User: Which surface of the target does this nanobody cover? The target is a BLUF domain-containing protein from Alphaproteobacteria.

Target sequence: MLNYIIYYSFSRSEVSSIELEGILRKARDWNQAHEITGLLIYRFNKMFKRGNFLQIIEGPKNSILLAWERISADPRHHTITVLEDGNFVERNFSAWSMGLKNLDTEMLREVPGFININNDHFWSNPNNLKPTALELLRNFYDMG

Starting nanobody: EVQLVESGGGLVQAGGSLRLSCVASGIGSRLRSMAWYRQPPGNERDWVATIFFRVTEYADSVKGRFTVSRDNAKNTLYLQMNSLEPEDTATYYCWDYRHKIWGQGTLVTVSS

Backbone model:
């Protein structure tokens, strides 16, 4: 039985590329060790100088509960809203990855777990996303 | 094809309230990621509010006075506008982020 959580949050401040690399590497290692797959998107709005996180994570129930405790206590974001949670019959993601919107991605391009979400190929390829997760993630991407 | 139709605009005195509606129609229409914008006379369209699932965001100029909401059964997006000021005078449009379409607009005039 796979549990999942999808949440939306505001970053506390603009998150630098160095900080994003740290998030990517630490989260990927931890998630891999706990059988968690999914996608984290950080979207930045330069006009308002604020960012948002959207993440879907899926995995064993106990792993998701532990991950949620860590996510909920993380001081790098606030105003955390659960958009959806429940169970999946099968995984929507083969690994845990991170993507960025409205930021220069050059420094992260070669970091394991980074995925380029800023092209139509990613969003139109059914092998990248299952229909349920695609709708939610696509709407978040299109918002900003 | 998805279409958006706004209504509920009109003339109101300062301090008053109005509720705008944006009805979506067409096969596959959805109101998951929507916004309200407004265009004051002689100016560009300004962002007013966004709704994404149960998350809402507001421009600083309307925060605390305006509330965006959605009725999925009616495919309708609402904007409740309270404590209206003359500066709120504009044509109000709804925007669908997913389909990249605008409504036709509804005029709100706030008199002093």
């Amino acid at each position: 039985m796979l549990n999942y959580i999808i949440y939306y949050s505001f970053s506390r401040s603009e998150v630098s590329s160095i900080e994003l690399e740290g998030i990517l590497r630490k989260a990927r290692d931890w998630n891999q060790a706990h059988e968690i797959t999914g996608l984290l998107i950080y979207r930045f709005n330069k006009m308002f100088k604020r960012g948002n996180f959207l993440q879907i994570i899926e995995g064993p129930k106990n792993s998701i509960l532990l991950a949620w405790e860590r996510i909920s206590a993380d001081p790098r974001h606030h105003t955390i809203t659960v958009l959806e949670d429940g169970n999946f019959v099968e995984r929507n993601f083969s690994a845990w990855s991170m993507g960025l919107k409205n930021l220069d991605t050059e420094m992260l391009r070669e970091v394991p777990g980074f995925i380029n979400i800023n092209n139509d190929h990613f969003w139109s390829n059914p092998n990248n996303l299952k229909p349920t997760a695609l709708e939610l993630l696509r709407n978040f991407y299109d918002m900003g | 094809e998805v279409q958006l139709v706004e209504s509920g605009g009109g003339l109101v005195q300062a301090g008053g309230s109005l509720r705008l509606s944006c009805v979506a129609s067409g096969i596959g229409s959805r109101l998951r990621s929507m916004a309200w914008y407004r265009q004051p006379p002689g100016n560009e369209r300004d962002w007013v509010a966004t709704i994404f699932f149960r998350v809402t965001e507001y421009a600083d100029s309307v925060k605390g006075r305006f509330t965006v909401s959605r009725d999925n059964a009616k495919n309708t997006l609402y904007l409740q506008m309270n404590s209206l000021e003359p500066e709120d005078t504009a044509t109000y449009y709804c925007w669908d982020y997913r389909h990249k379409i605008w409504g036709q607009g509804t005029l709100v005039t706030v008199s002093s």

Expert: It covers a helix, from target Glu135 to Met143, and the neighbouring strands, including Tyr8, Phe10 and Leu83. The binder's CDR1 and CDR3 face the helix, while CDR2 reaches across both helix and strands. Numbering is sequential along each chain. Every structure and binding effect here is computed, not measured.

User: In the first round, is F52Y predicted to bind more strongly than the starting design?

Expert: No, more weakly. Binder Phe52, in CDR2, nestles among target Tyr8, Leu54, Leu83, Asn139, Phe140 and Met143. With tyrosine, no reliable pose emerges. This largely oily pocket probably has little room for an added hydroxyl.

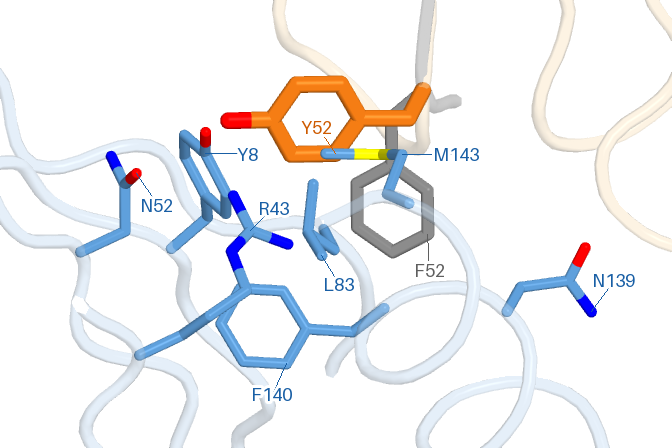
F52Y laid onto the earlier pose near target Tyr8, Leu83, Phe140 and Met143, with the old side chain gray, the new one orange and target residues blue. Throughout, dashed lines are the polar contacts of just the one model drawn; the discussion ignores those that don't recur across predictions.

User: Is R32L expected to bind more tightly than the starting design?

Expert: Yes, more tightly. In CDR1, Arg32 forms a salt bridge with target Glu135. Leucine gives that up but lies against both Glu135 and Asn139. Elsewhere, binder Phe53 gains contact with target Leu83, and binder Glu57 loses its hydrogen bond to target Tyr8. Close packing seems to matter more here than charge. R32L carries forward.

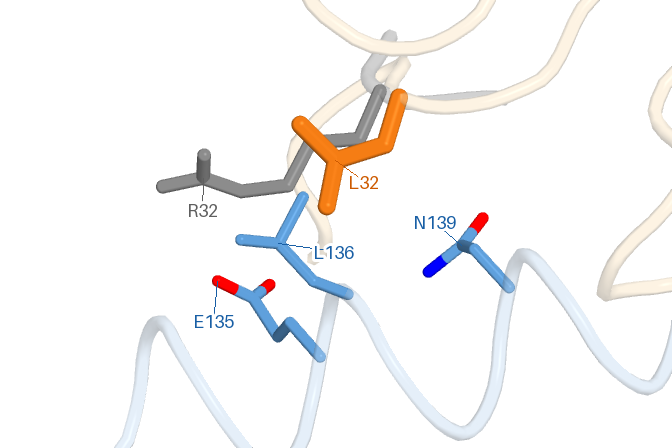
R32L beside target Glu135, Leu136 and Asn139.

User: Against the best design so far, is the prediction for L32I+F52L better, worse or a tie?

Expert: Worse. Ile32 keeps leucine's partners, but Leu52 loses the ring's contacts with target Leu54, Leu83 and Leu136. An underfilled pocket is a plausible cause, though the paired swaps cannot be separated.

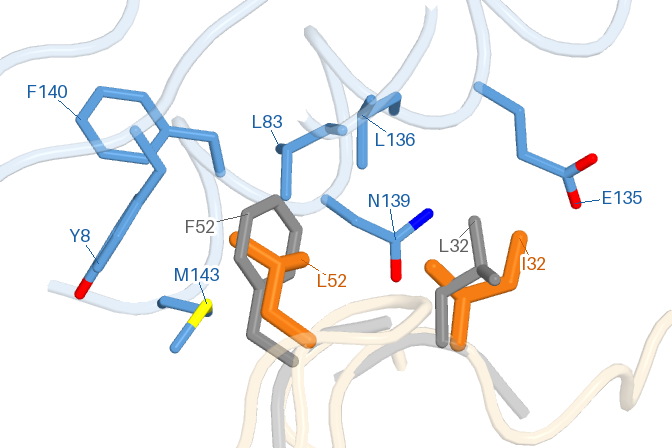
L32I+F52L with target Tyr8, Leu83, Glu135, Asn139 and Phe140.

User: If I pass over R98Q, do I miss a better predicted binder?

Expert: No, predicted binding declines sharply. Arg98, in CDR3, rests against target Arg138 and Asn139 and forms a salt bridge with Asp142. Glutamine removes the like-charge pairing with Arg138, but also the bridge, and the pose becomes uncertain. The link to Asp142 may be the more important effect.

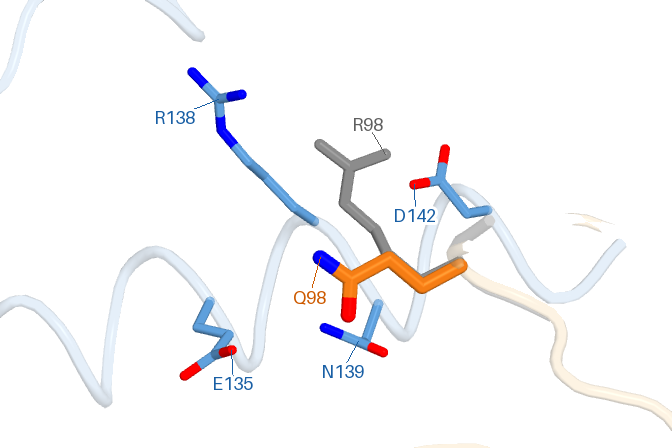
R98Q near target Arg138, Asn139 and Asp142.

User: Is L32Y+R54I expected to keep, gain or lose binding?

Expert: It is likely to lose a great deal. Binder Leu32 fits against the helix, and binder Arg54, in CDR2, hydrogen-bonds to the backbone of target Val82 and Leu83. The variant has no dependable placement. Tyrosine may be too bulky, and isoleucine's side chain cannot hydrogen-bond, so either could be responsible.

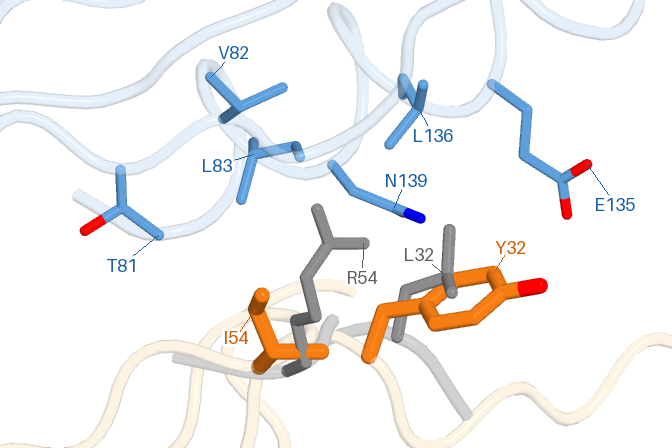
L32Y+R54I with target Val82, Leu83, Glu135 and Asn139.

User: Does S33T+R98Q weaken or strengthen the modelled grip?

Expert: It weakens the modelled grip greatly, leaving the pose unresolved. Ser33, in CDR1, hydrogen-bonds to target Asn139 and touches Met143. Threonine keeps a hydroxyl and adds a methyl group, but R98Q alone already does comparable harm, so this says little about threonine.

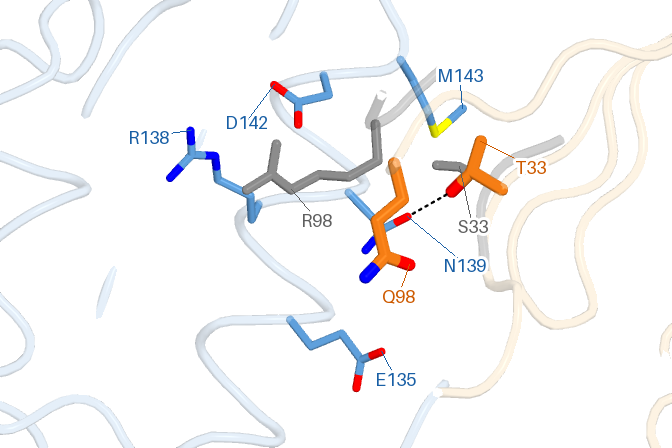
S33T+R98Q near target Asn139, Asp142 and Met143.

User: Is S33P+R98N a stronger predicted binder than the best design so far?

Expert: No, far weaker, and its position on the target is unclear. Proline lacks serine's hydroxyl for target Asn139 and constrains the backbone. Asparagine is neutral and much shorter than arginine, so it may not reach target Asp142. Their separate effects are unknown.

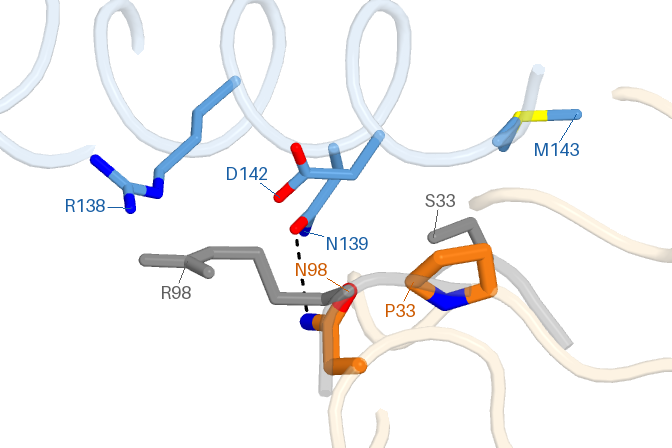
S33P+R98N beside target Arg138, Asn139, Asp142 and Met143.

User: Does F53V+V55K bind more tightly in the predictions?

Expert: No, it is predicted to bind much less tightly. In CDR2, Phe53 spans target Leu83 and Leu136, while Val55 sits against target Tyr8 and Thr81. No trustworthy pose survives the swaps. Shrinking one hydrophobic side chain and putting a charge in place of the other could each disturb this packing.

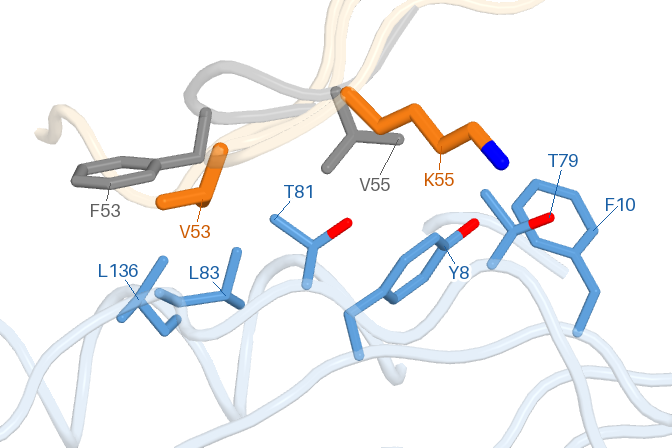
F53V+V55K laid onto the earlier pose, with target Tyr8, Thr81, Leu83 and Leu136.

User: How would you tag the prediction for Y97T: better, worse or tie?

Expert: Worse, by a wide margin. Tyr97, in CDR3, leans on target Met143, and with threonine the binder cannot be placed with confidence. Methionine often pairs well with aromatic rings, and a small side chain probably cannot supply the same surface.

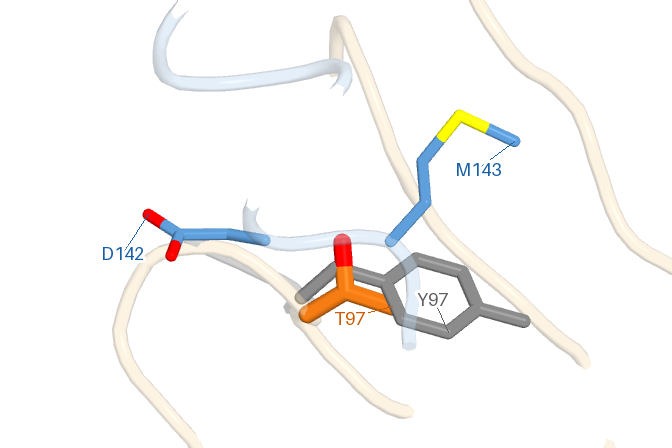
Y97T next to target Asp142 and Met143.

User: Would dropping L32I+Y97T mean missing a better predicted binder?

Expert: No, predicted binding declines. Ile32 touches target Glu135, Leu136 and Asn139, and Thr97 meets Asp142 and Met143. However, binder Ser33 loses its hydrogen bond to target Asn139 and its contact with Met143. The setback is smaller than with Y97T alone, for reasons the contacts leave unclear.

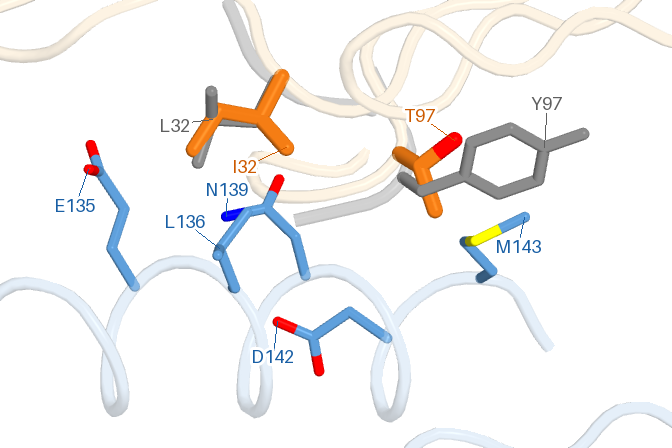
L32I+Y97T with target Glu135, Leu136, Asn139, Asp142 and Met143.

User: Should I expect S33G+R98F to keep, gain or lose binding?

Expert: Expect a large loss, with no settled pose. Glycine removes the hydroxyl that bonds to target Asn139, and phenylalanine offers no polar partner for target Asp142. Either change might loosen the hold on the helix.

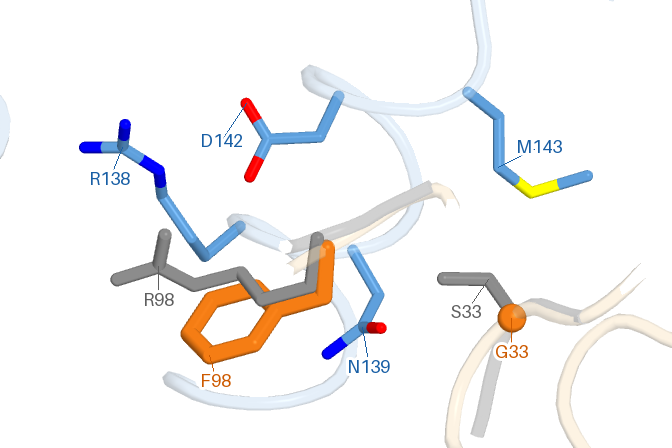
S33G+R98F laid onto the earlier pose beside target Arg138, Asn139, Asp142 and Met143.

User: What does F53Y+R98H do to the predicted grip?

Expert: It strengthens the predicted grip. Tyr53 keeps the ring's contacts with target Leu83 and Leu136 and adds a hydrogen bond to Glu84. His98 stays against target Arg138 and Asn139, trading the Asp142 salt bridge for a hydrogen bond, while binder Lys100 now forms a bridge to Asp142. That acid thus stays paired, perhaps with less repulsion from Arg138, though why glutamine cannot do likewise is unexplained. Neither swap can take sole credit, and both carry forward with R32L.

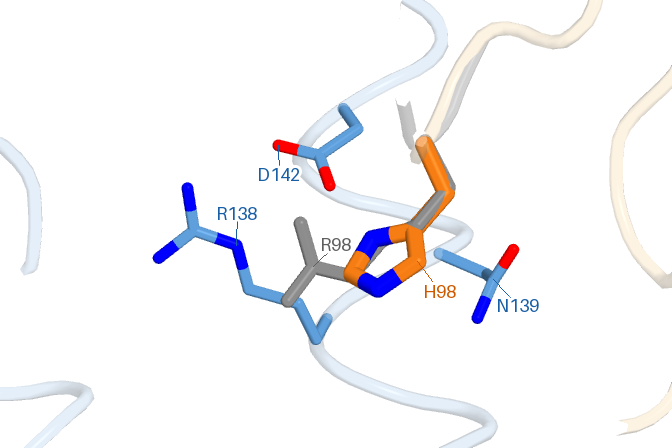
R98H beside target Arg138, Asn139 and Asp142.

User: Is S33Y predicted to be stronger than the best design so far?

Expert: No, much weaker. Binder Ser33 sits close against target Asn139 and Met143, and with tyrosine the docking becomes unreliable. The large ring probably does not fit where serine places its hydroxyl.

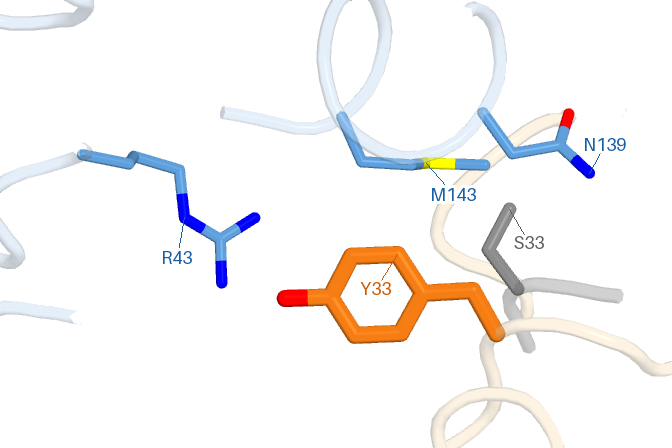
S33Y near target Arg43, Asn139 and Met143.

User: Is F52M expected to bind more tightly?

Expert: No, far less tightly, and no convincing pose appears. Methionine is hydrophobic, but its flexible chain may not match the broad, flat face that binder Phe52 presents to target Tyr8, Phe140 and their neighbours.

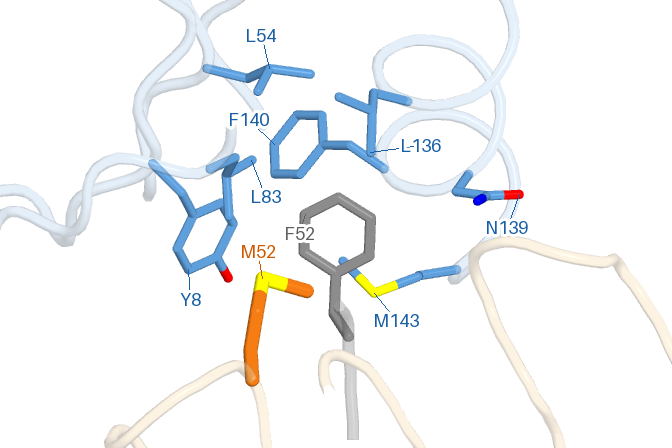
F52M among target Tyr8, Leu54, Leu83, Phe140 and Met143.

User: And the predicted tag for F52I: better, worse or tie?

Expert: Much worse. Isoleucine is shorter than phenylalanine and branches near the backbone, so it may fail to reach target Leu54 and Leu83. With the pose again in doubt, that is an inference, but all the swaps tried here are consistent with a pocket selective for shape.

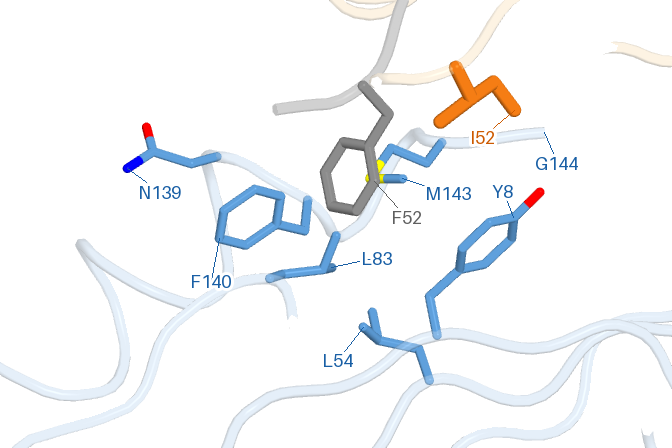
F52I with target Tyr8, Leu54, Leu83, Phe140 and Met143.

User: If I set Y97S aside, am I missing a better predicted binder?

Expert: No, predicted binding falls steeply. Ser97 still touches target Met143, and both it and binder Tyr37 gain hydrogen bonds to the backbone of target Gly144. Yet binder Ser33 loses its hold on target Asn139 and Met143, as it does with L32I+Y97T. The ring at position 97 may help keep Ser33 seated, and the new bonds evidently do not compensate.

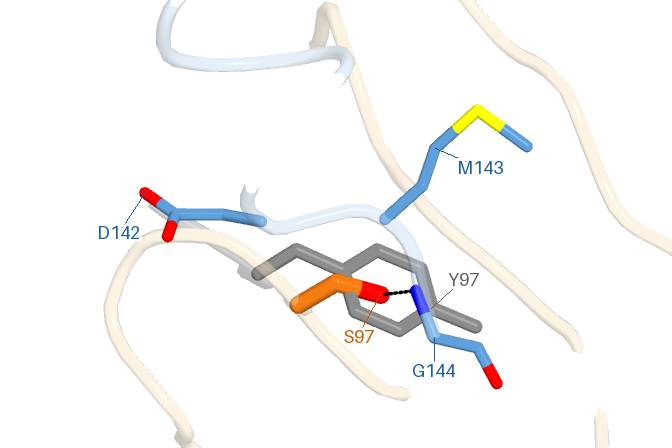
Y97S beside target Asp142, Met143 and Gly144.

User: Is T56P expected to keep, gain or lose binding?

Expert: It is likely to gain binding. Thr56, in CDR2, has no steady contact with the target. Proline only grazes target Phe10, but neighbouring binder Val55 now rests against that ring. The benefit may be indirect, with proline holding the loop in a favorable shape. T56P carries forward.

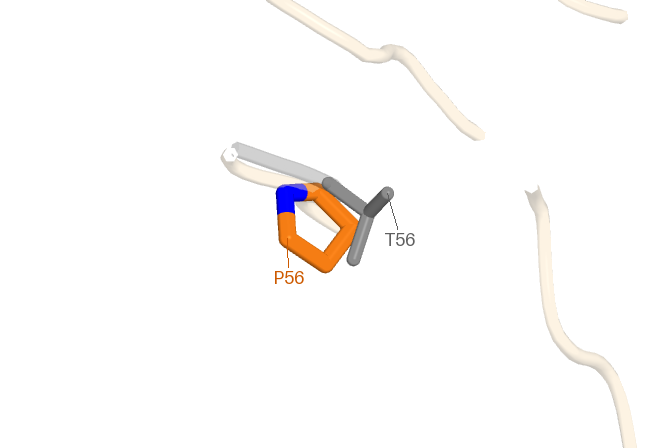
T56P, with no target residue close enough to be drawn.

User: Which design comes out best overall?

Expert: R32L+F53Y+T56P+R98H, which is predicted to bind far better than the starting nanobody and has a confidently modelled interface.

Final sequence: EVQLVESGGGLVQAGGSLRLSCVASGIGSRLLSMAWYRQPPGNERDWVATIFYRVPEYADSVKGRFTVSRDNAKNTLYLQMNSLEPEDTATYYCWDYHHKIWGQGTLVTVSS

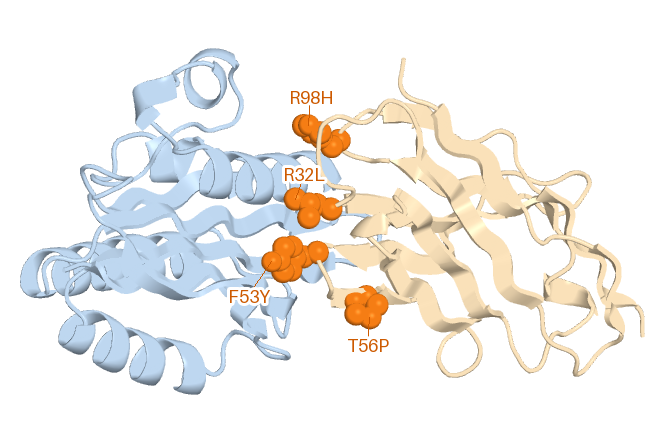
The whole final complex, with the target pale blue, the binder pale orange and side chains that differ from the start as orange spheres.

User: What does this target want from a binder?

Expert: The predictions favor phenylalanine at binder position 52, filling the pocket between the target's strands and helix. Along the helix, they favor leucine at 32 against target Glu135 and Asn139, a small serine at 33 bonded to Asn139, and tyrosine at 97 against Met143. Target Asp142 appears to need a polar partner, supplied by histidine at binder position 98. Its companion swap, tyrosine at 53, covers target Leu83 and Leu136 while bonding to Glu84.

On the strands, the favored design keeps binder Arg54 bonded to the target backbone and Val55 against target Tyr8, Phe10 and Thr81, with proline at 56 beside it. It also retains salt bridges from binder Arg30 to target Glu135 and binder Glu57 to target Arg50, and binder Trp47 against target Phe48, although no swap tests these.

The predictions argue against replacing the binder's Phe52, even with similar residues, and against a bulky ring at 33, a small side chain at 97 or glutamine at 98. Added hydrogen bonds are not enough when they come at the expense of the existing fit.